Side-chain replacements in a nanobody modelled against a bacterial histidine kinase

The starting design, a 123-residue nanobody, lay along a helix near the C-terminus of its target, a bacterial histidine kinase sequence that may represent a single domain. All structures and binding effects described here came from prediction, not from laboratory measurement.

Target sequence: MPVAEICSRGVVIANPDNSLRTVAELMRVHHVGSVVVTRDDAGLCRPLGIITDRDIVLALVAKDVSPDAVSAGDVMSEPLETIDENDEVWTALERMRSRGVRRLPVLGARGELVGIVSADDLLELVAEELSSLARIIGREQRQEVSRRSN

Starting nanobody: QVQLVESGGGLVQAGGSLRLSCAASGRTSSILAMGWFRQAPGKERESVAAILWILGIPHYADSVKGRFTISRDNSKNTVYLQMNSLKPEDTAVYYCAADNPNGRGPNEEPAYWGQGTQVTVSS

Folding the sequences together gives this model.
């Protein structure tokens, strides 16, 4: 299953020069816990970093700084871990585990941002996979039927 | 919809080997698990082996553990069943099955089935 099949397409984005107030407002209005920081590069939306609501809380509370005084570029996570839309979902899961990240911006063929995938999306998919396996192996009914031969 | 086509069945002597293949086509991106069932004459259809599509974790019926190996090739949308040390009691029609996120069948069975391939193991 390619990442393109499960990724979220409506990615909320910000510019590096946007204040954390602006980023927090984007999170509030769009009901998201993360924003991808991007740059326009010859008409392509290229991801630079990611900011979570946790990052905003830690940056403002721990440093006692005005949300207007800090930019998205100052706080965003670097280097950015990404995944190609045609990569398999198991590759995304392994990359999240090995790189210690819970989200991966999804790239198109030209390196443009096309979506985002999260660990929660993958956990839901794994749970559905396990449910499908249980249906194929026929847990309790198989054991009962094989004993009685009816 | 998903179409499943089995191949690789046939006649083999006891102790021999066969490799079954099941190619999936259509909306294969919805497949979460695939597996093999078998039905001998006068018996109910039983699960043989299954594999998680994304994680690749296999599961086997006790009667085939150590003799059969299930594997997948995601690039070809294909699952394989390598059957070694075959016994006459392995004689059956083998069916490929696939399940998806929306595939709640009436009896909680897999959503998609192949037409079956005959495996006959002679003494």
């Amino acid at each position: 299953m390619p990442v393109a099949e499960i990724c979220s397409r409506g990615v909320v984005i910000a510019n590096p020069d946007n204040s954390l107030r602006t980023v927090a407002e984007l999170m509030r209005v769009h009901h998201v816990g993360s924003v991808v920081v991007t740059r326009d590069d010859a008409g392509l939306c290229r991801p630079l970093g990611i900011i979570t609501d946790r990052d905003i809380v830690l940056a403002l509370v721990a440093k006692d700084v005005s949300p207007d005084a800090v930019s998205a570029g100052d706080v965003m996570s670097e280097p950015l871990e990404t995944i190609d839309e045609n990569d398999e979902v198991w590759t995304a899961l392994e990359r999240m585990r090995s790189r210690g990240v819970r989200r991966l911006p999804v790239l198109g063929a030209r390196g443009e941002l096309v979506g985002i995938v999260s660990a929660d999306d993958l956990l839901e998919l794994v749970a559905e996979e396990l449910s499908s396996l249980a249906r194929i192996i026929g847990r309790e009914q198989r054991q009962e039927v094989s004993r009685r031969s009816n | 919809q998903v179409q499943l086509v089995e191949s690789g069945g046939g006649l083999v002597q006891a102790g021999g080997s066969l490799r079954l293949s099941c190619a999936a086509s259509g909306r294969t991106s919805s497949i979460l698990a695939m597996g093999w069932f078998r039905q001998a004459p006068g018996k109910e259809r039983e699960s043989v082996a299954a594999i998680l599509w994304i994680l690749g974790i296999p599961h086997y019926a006790d009667s085939v553990k150590g003799r059969f190996t299930i594997s997948r090739d995601n690039s070809k949308n294909t699952v394989y069943l390598q059957m070694n040390s075959l016994k006459p009691e392995d004689t059956a029609v083998y069916y490929c099955a696939a399940d998806n996120p929306n595939g709640r069948g009436p009896n909680e069975e897999p959503a998609y089935w192949g037409q079956g391939t005959q495996v006959t193991v002679s003494s």

Numbering runs sequentially along each chain, not by an antibody scheme. The binder's CDR1 and CDR2 gathered around target E129, which hydrogen-bonded to the backbone of binder I54 and L55. In CDR3, D99 formed a hydrogen bond with target S132 and a salt bridge with target R135, while framework F37 and S47 covered target I136 and I137. Each step was made on the best design so far, called the parent.

The first step was L52->A + P101->Y + G103->R. In CDR2, L52 had rested against target E129, L130 and L133; in CDR3, P101 had grazed target E128 and G103 had no lasting contact. Given these replacements, the binder was predicted to bind better, and it became the parent. The pose shifted, A52 kept contact with E129, and Y101 lay across target I6, L125 and E128. That added aromatic surface may have outweighed placing R103 near the like-charged target R135, although no replacement was tested alone.

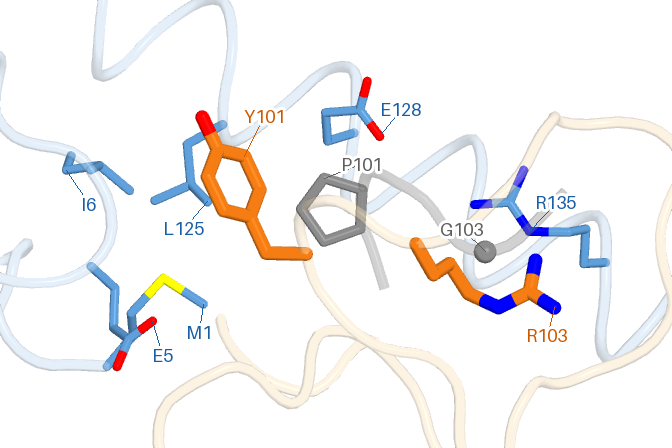
P101->Y + G103->R near target I6, L125, E128 and R135, with old side chains in gray, new ones in orange and target residues in blue. In every panel, a dashed line is a polar contact in that particular model; the discussion ignores those that don't recur across predictions.

Next came W53->F, at a CDR2 position whose backbone hydrogen-bonded to target E129. The variant's affinity was estimated to be higher than the parent's, and it was carried forward. The bond persisted and binder I54 lost contact with target M1, so the contacts did not explain the gain.

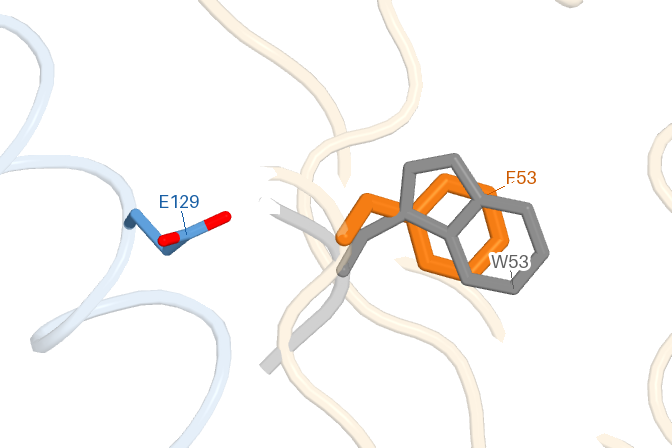
W53->F beside target E129.

I54->D altered a CDR2 residue that lay against target L125 and E129. Relative to the parent, predicted affinity was far lower. D54 kept its backbone bond and touched target W90, but left L125 and sat near target E88 and E129. Charge repulsion and lost hydrophobic contact were the likely causes.

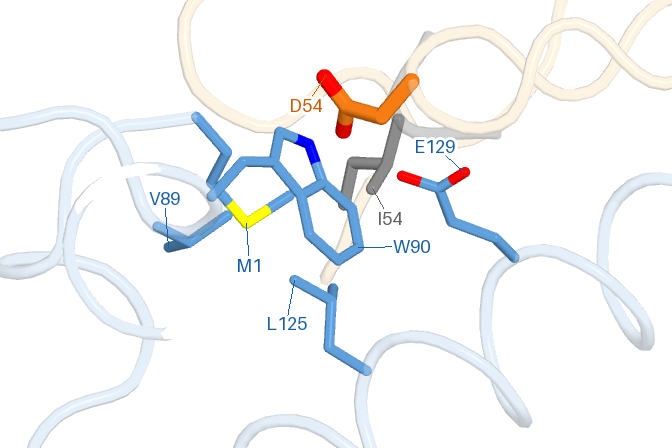
I54->D among target W90, L125 and E129.

The next step was L32->F + G35->T + A52->L + N102->T. In CDR1, L32 had touched target M1, E128 and E129, and G35 had skimmed target I136; A52 had met target E129 and L133, and the N102 backbone had bonded to target E128. The computed effect on binding was unfavorable. The pose moved, F32 lacked the M1 contact, T102 lacked the backbone bond, and binder F37 left I136. Any of these losses could have contributed.

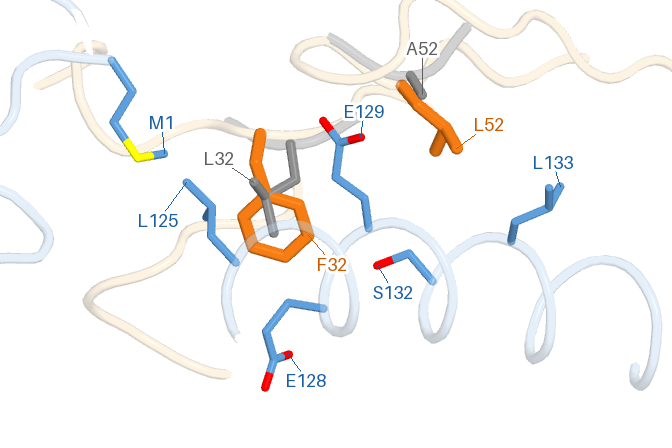
L32->F + A52->L near target M1, E128, E129 and L133.

A33->V enlarged a CDR1 residue resting on target S132. With it, the binder was expected to bind about as well as before, and the parent was retained. V33 also reached target L133 and I136, suggesting room for a small branched side chain but little reward for it.

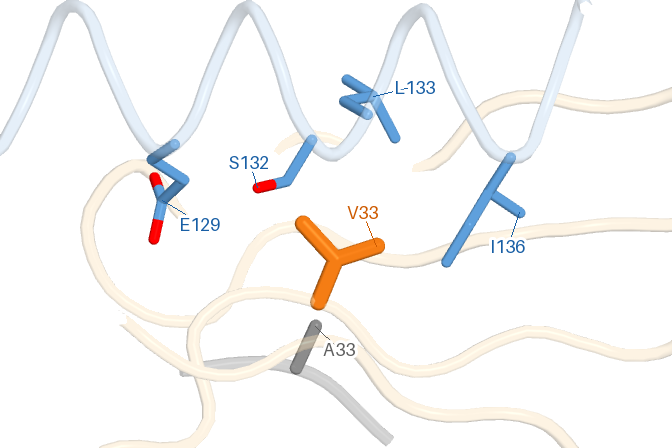
A33->V beside target S132, L133 and I136.

In I51->Q + A97->Y + R103->Y, binder I51 and A97 had only brushed target L133 and I136, respectively, while R103 had lain against target R135. This variant's estimated affinity was below the parent's. Y97 met I136, but binder P110 lost it, and neither Q51 nor Y103 held a contact. The bulky Y97 may have displaced its neighbours, offsetting any relief of repulsion at position 103.

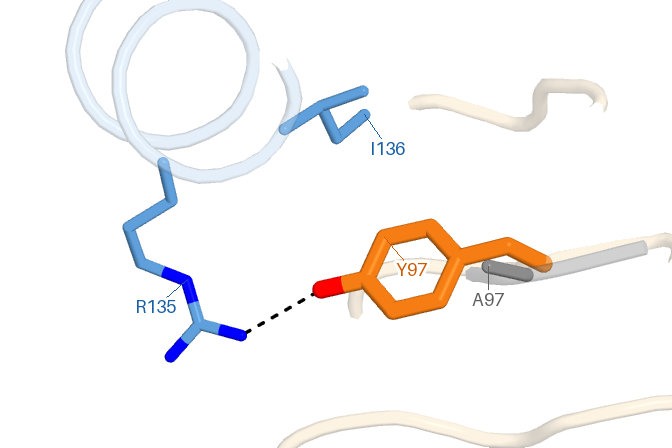
A97->Y near target R135 and I136.

L55->F + A97->N + R103->D revisited two of those positions and changed CDR2 L55, which had touched target E129 and bonded to it through its backbone. Against the parent, modelled affinity fell sharply. F55 kept the bond and added target V126, N97 remained marginal, and D103 formed no salt bridge with target R135. The contacts offered no clear reason for the fall.

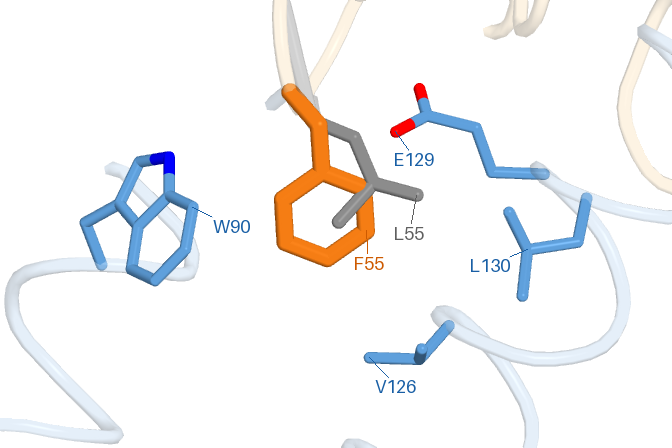
L55->F near target V126, E129 and L130.

I54->S + H59->F + P110->D replaced binder residues lying against target L125 and E129, I137, and R135 and I136, respectively. The predicted effect on binding was strongly unfavorable. In a shifted pose, S54 gained a hydrogen bond to E129 and touched target W90 but lost L125, F59 stayed on I137, and D110 disengaged. The extra bond probably could not compensate for lost nonpolar packing.

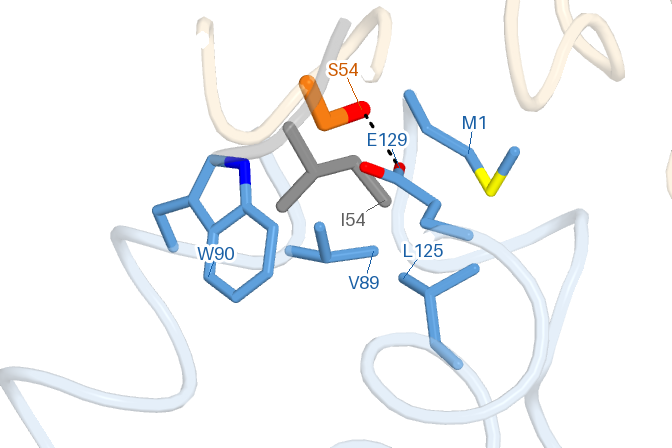
I54->S among target W90, L125 and E129.

Next was S30->K + M34->I + F53->Y + A98->S. Binder S30 had grazed target M1 and E5, M34 and A98 had grazed target I136, and the F53 backbone had bonded to target E129. So altered, the binder was predicted to bind far worse. K30 reached E5 and Y53 kept the bond, but binder S29 lost E5 and L32 lost M1. A disturbed CDR1 was one possible cause.

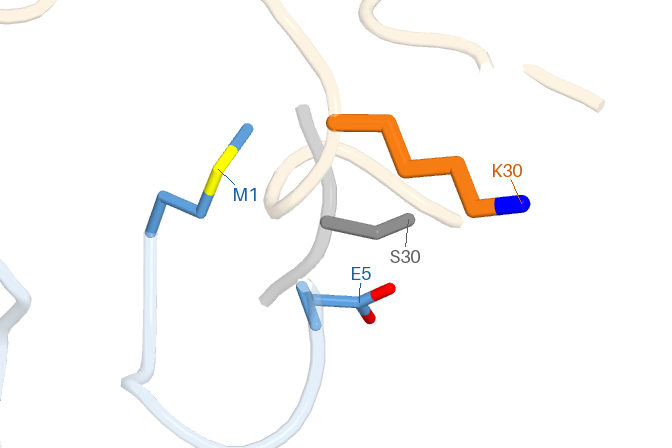
S30->K beside target M1 and E5.

S29->K + S30->R + L32->Y concerned CDR1 alone. S29 had touched target P2 and hydrogen-bonded to target E5, S30 had been peripheral, and L32 had met target M1, E128 and E129. The variant's affinity was estimated to be far below the parent's. Y32 bonded to E128 and reached target L125, but neither basic residue engaged the target, and binder Y101 lost target I6 and L125. The two tyrosines may have competed for one surface.

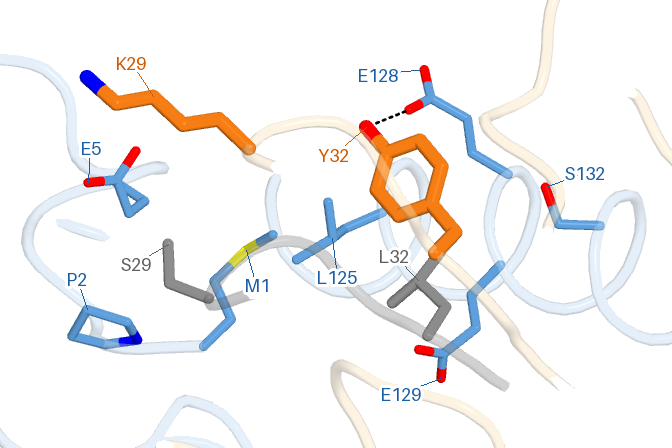
L32->Y + S29->K near target P2, E5, L125 and E128.

In I31->L + F53->E + H59->N + E108->Q, binder I31 had skimmed target M1, and E108 target R135 and E140; F53 had bonded to target E129, and H59 had covered target I137. Predicted affinity was much lower than the parent's. The replacements made similar contacts, though binder S29 lost its packing against target E5. An acid at position 53, near E129, may have been costly, but the contacts did not establish this.

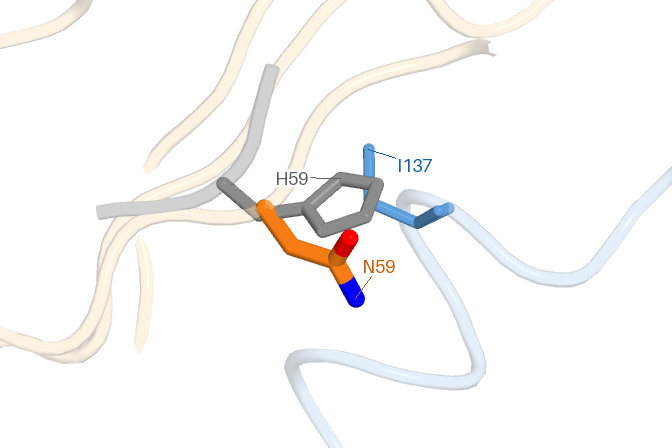
H59->N beside target I137.

A33->R + L55->F + D99->M + E108->L followed. Binder A33 had touched target S132, L55 had held target E129, D99 had paired with target S132 and R135, and E108 had been marginal. The computed effect on binding was highly unfavorable. No reliable placement emerged, so the new contacts were unknown. Removing the D99 salt bridge and crowding position 33 with arginine were plausible causes.

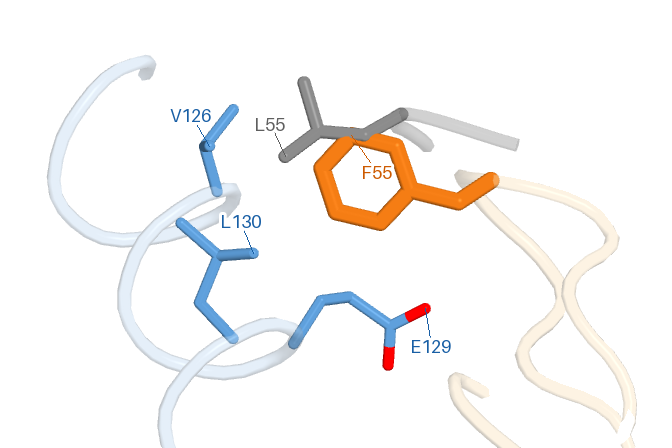
L55->F near target V126, E129 and L130.

S30->A + I54->L changed one binder residue at the fringe of target M1 and E5 and another against target L125 and E129. With these replacements the binder was expected to bind better, and it became the parent. A30 remained peripheral, while L54 kept the earlier contacts and added target W90. Aspartate and serine had also reached W90 but given up L125, so spanning both with a nonpolar chain probably helped, although A30 may have contributed.

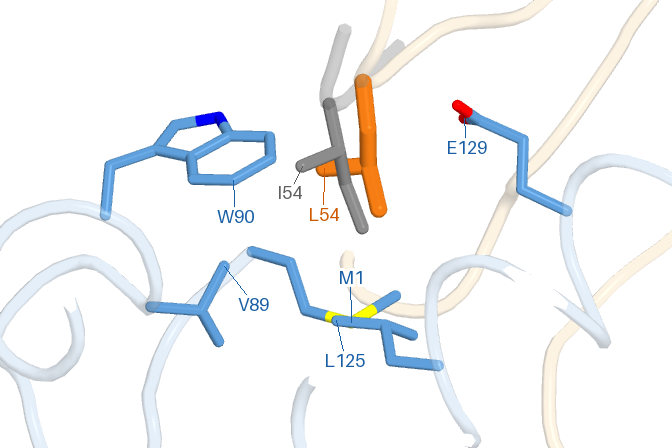
I54->L among target W90, L125 and E129.

The next step was A33->V + M34->V + P58->T + N107->T. Binder A33 had met target S132, M34 had brushed target I136, P58 had no lasting contact, and the N107 backbone had bonded to target R135. Estimated affinity exceeded the parent's, and the variant was carried forward. Of the new residues, only V33 consistently touched the target. The pose shifted, bringing binder L55 to target L130, I57 to target L133 and the R45 backbone to target Q143, and separating binder R103 from R135. Because A33->V alone had been neutral, the gain probably involved this reseating.

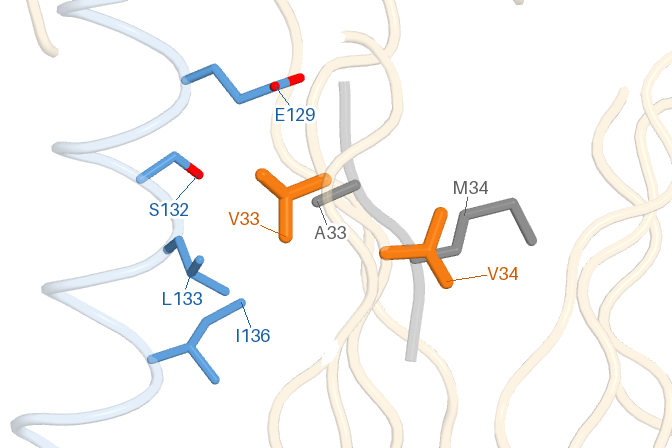
A33->V + M34->V near target S132, L133 and I136.

N100->V changed a CDR3 residue that only grazed target E128. Predicted affinity was similar to the parent's, and the replacement was not kept. V100 was equally peripheral, which probably explained the indifference, and a new bond from binder R103 to the backbone of target C7 brought no evident benefit.

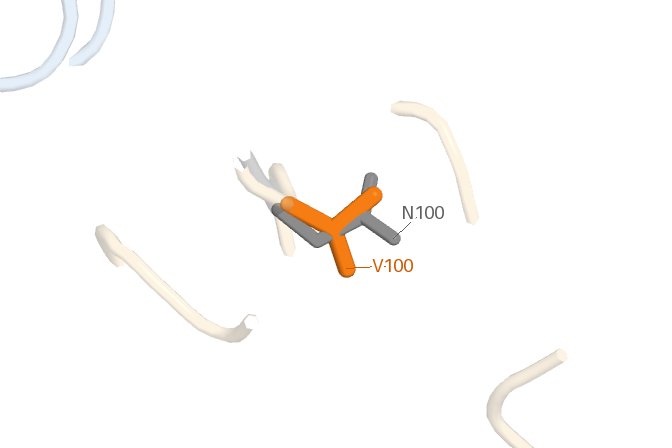
N100->V, with no target residue close enough to be drawn.

In A52->H + F53->K + R103->W, binder A52 had touched target E129, the F53 backbone had bonded to it, and R103 had skimmed target E5 and C7. The modelled effect on binding was severely unfavorable. The complex could not be placed reliably, leaving the cause uncertain, though a bulkier residue at 52 and a charge at 53 may have disrupted CDR2.

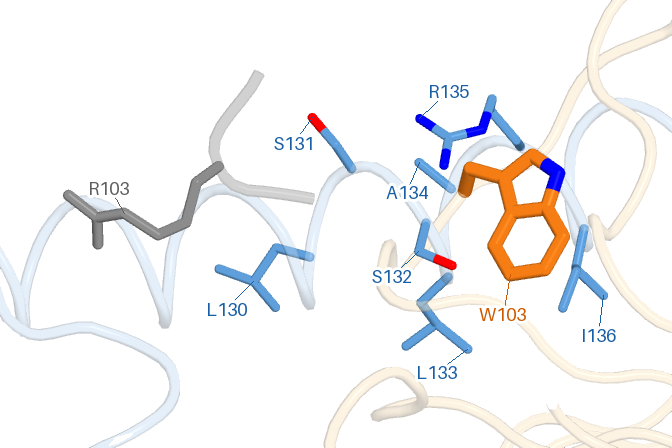
R103->W, with the variant laid onto the parent's pose, near target S131, S132 and R135.

The best design overall carried S30->A + A33->V + M34->V + L52->A + W53->F + I54->L + P58->T + P101->Y + G103->R + N107->T. It was predicted to bind far better than the starting design, with moderate confidence in its interface.

Final nanobody: QVQLVESGGGLVQAGGSLRLSCAASGRTSAILVVGWFRQAPGKERESVAAIAFLLGITHYADSVKGRFTISRDNSKNTVYLQMNSLKPEDTAVYYCAADNYNRRGPTEEPAYWGQGTQVTVSS

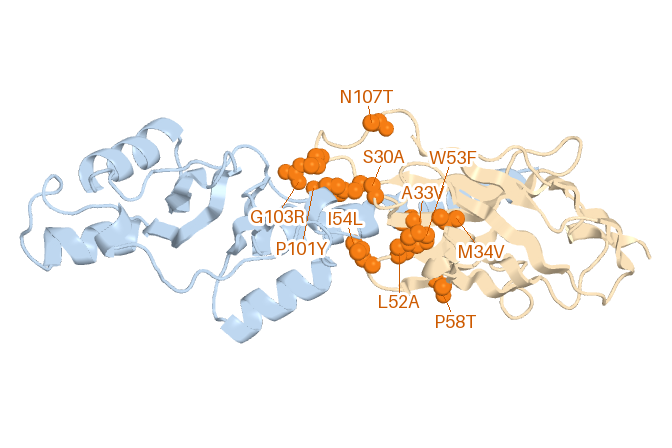
The final complex, with the target in pale blue, the binder in pale orange and side chains that differ from the start as orange spheres.

The predictions favored a binder that offered the CDR2 backbone at positions 53 to 55 to target E129, with a small residue at 52, phenylalanine at 53 and an aliphatic residue at 54 spanning target W90 and L125. The favored interface also placed binder Y101 over target I6, L125 and E128, D99 against target S132 and R135, S29 at target E5, and hydrophobic F37, A50, L55 and I57 along target L130, L133 and I136. Alanine or valine suited binder position 33. The clearest thing to avoid was an acid at binder position 54. Serine there, charges at 53, long basic residues at 29, 30 or 33, and aromatics at 32 or 55 were also disfavored, though only in combinations that left their individual effects unresolved.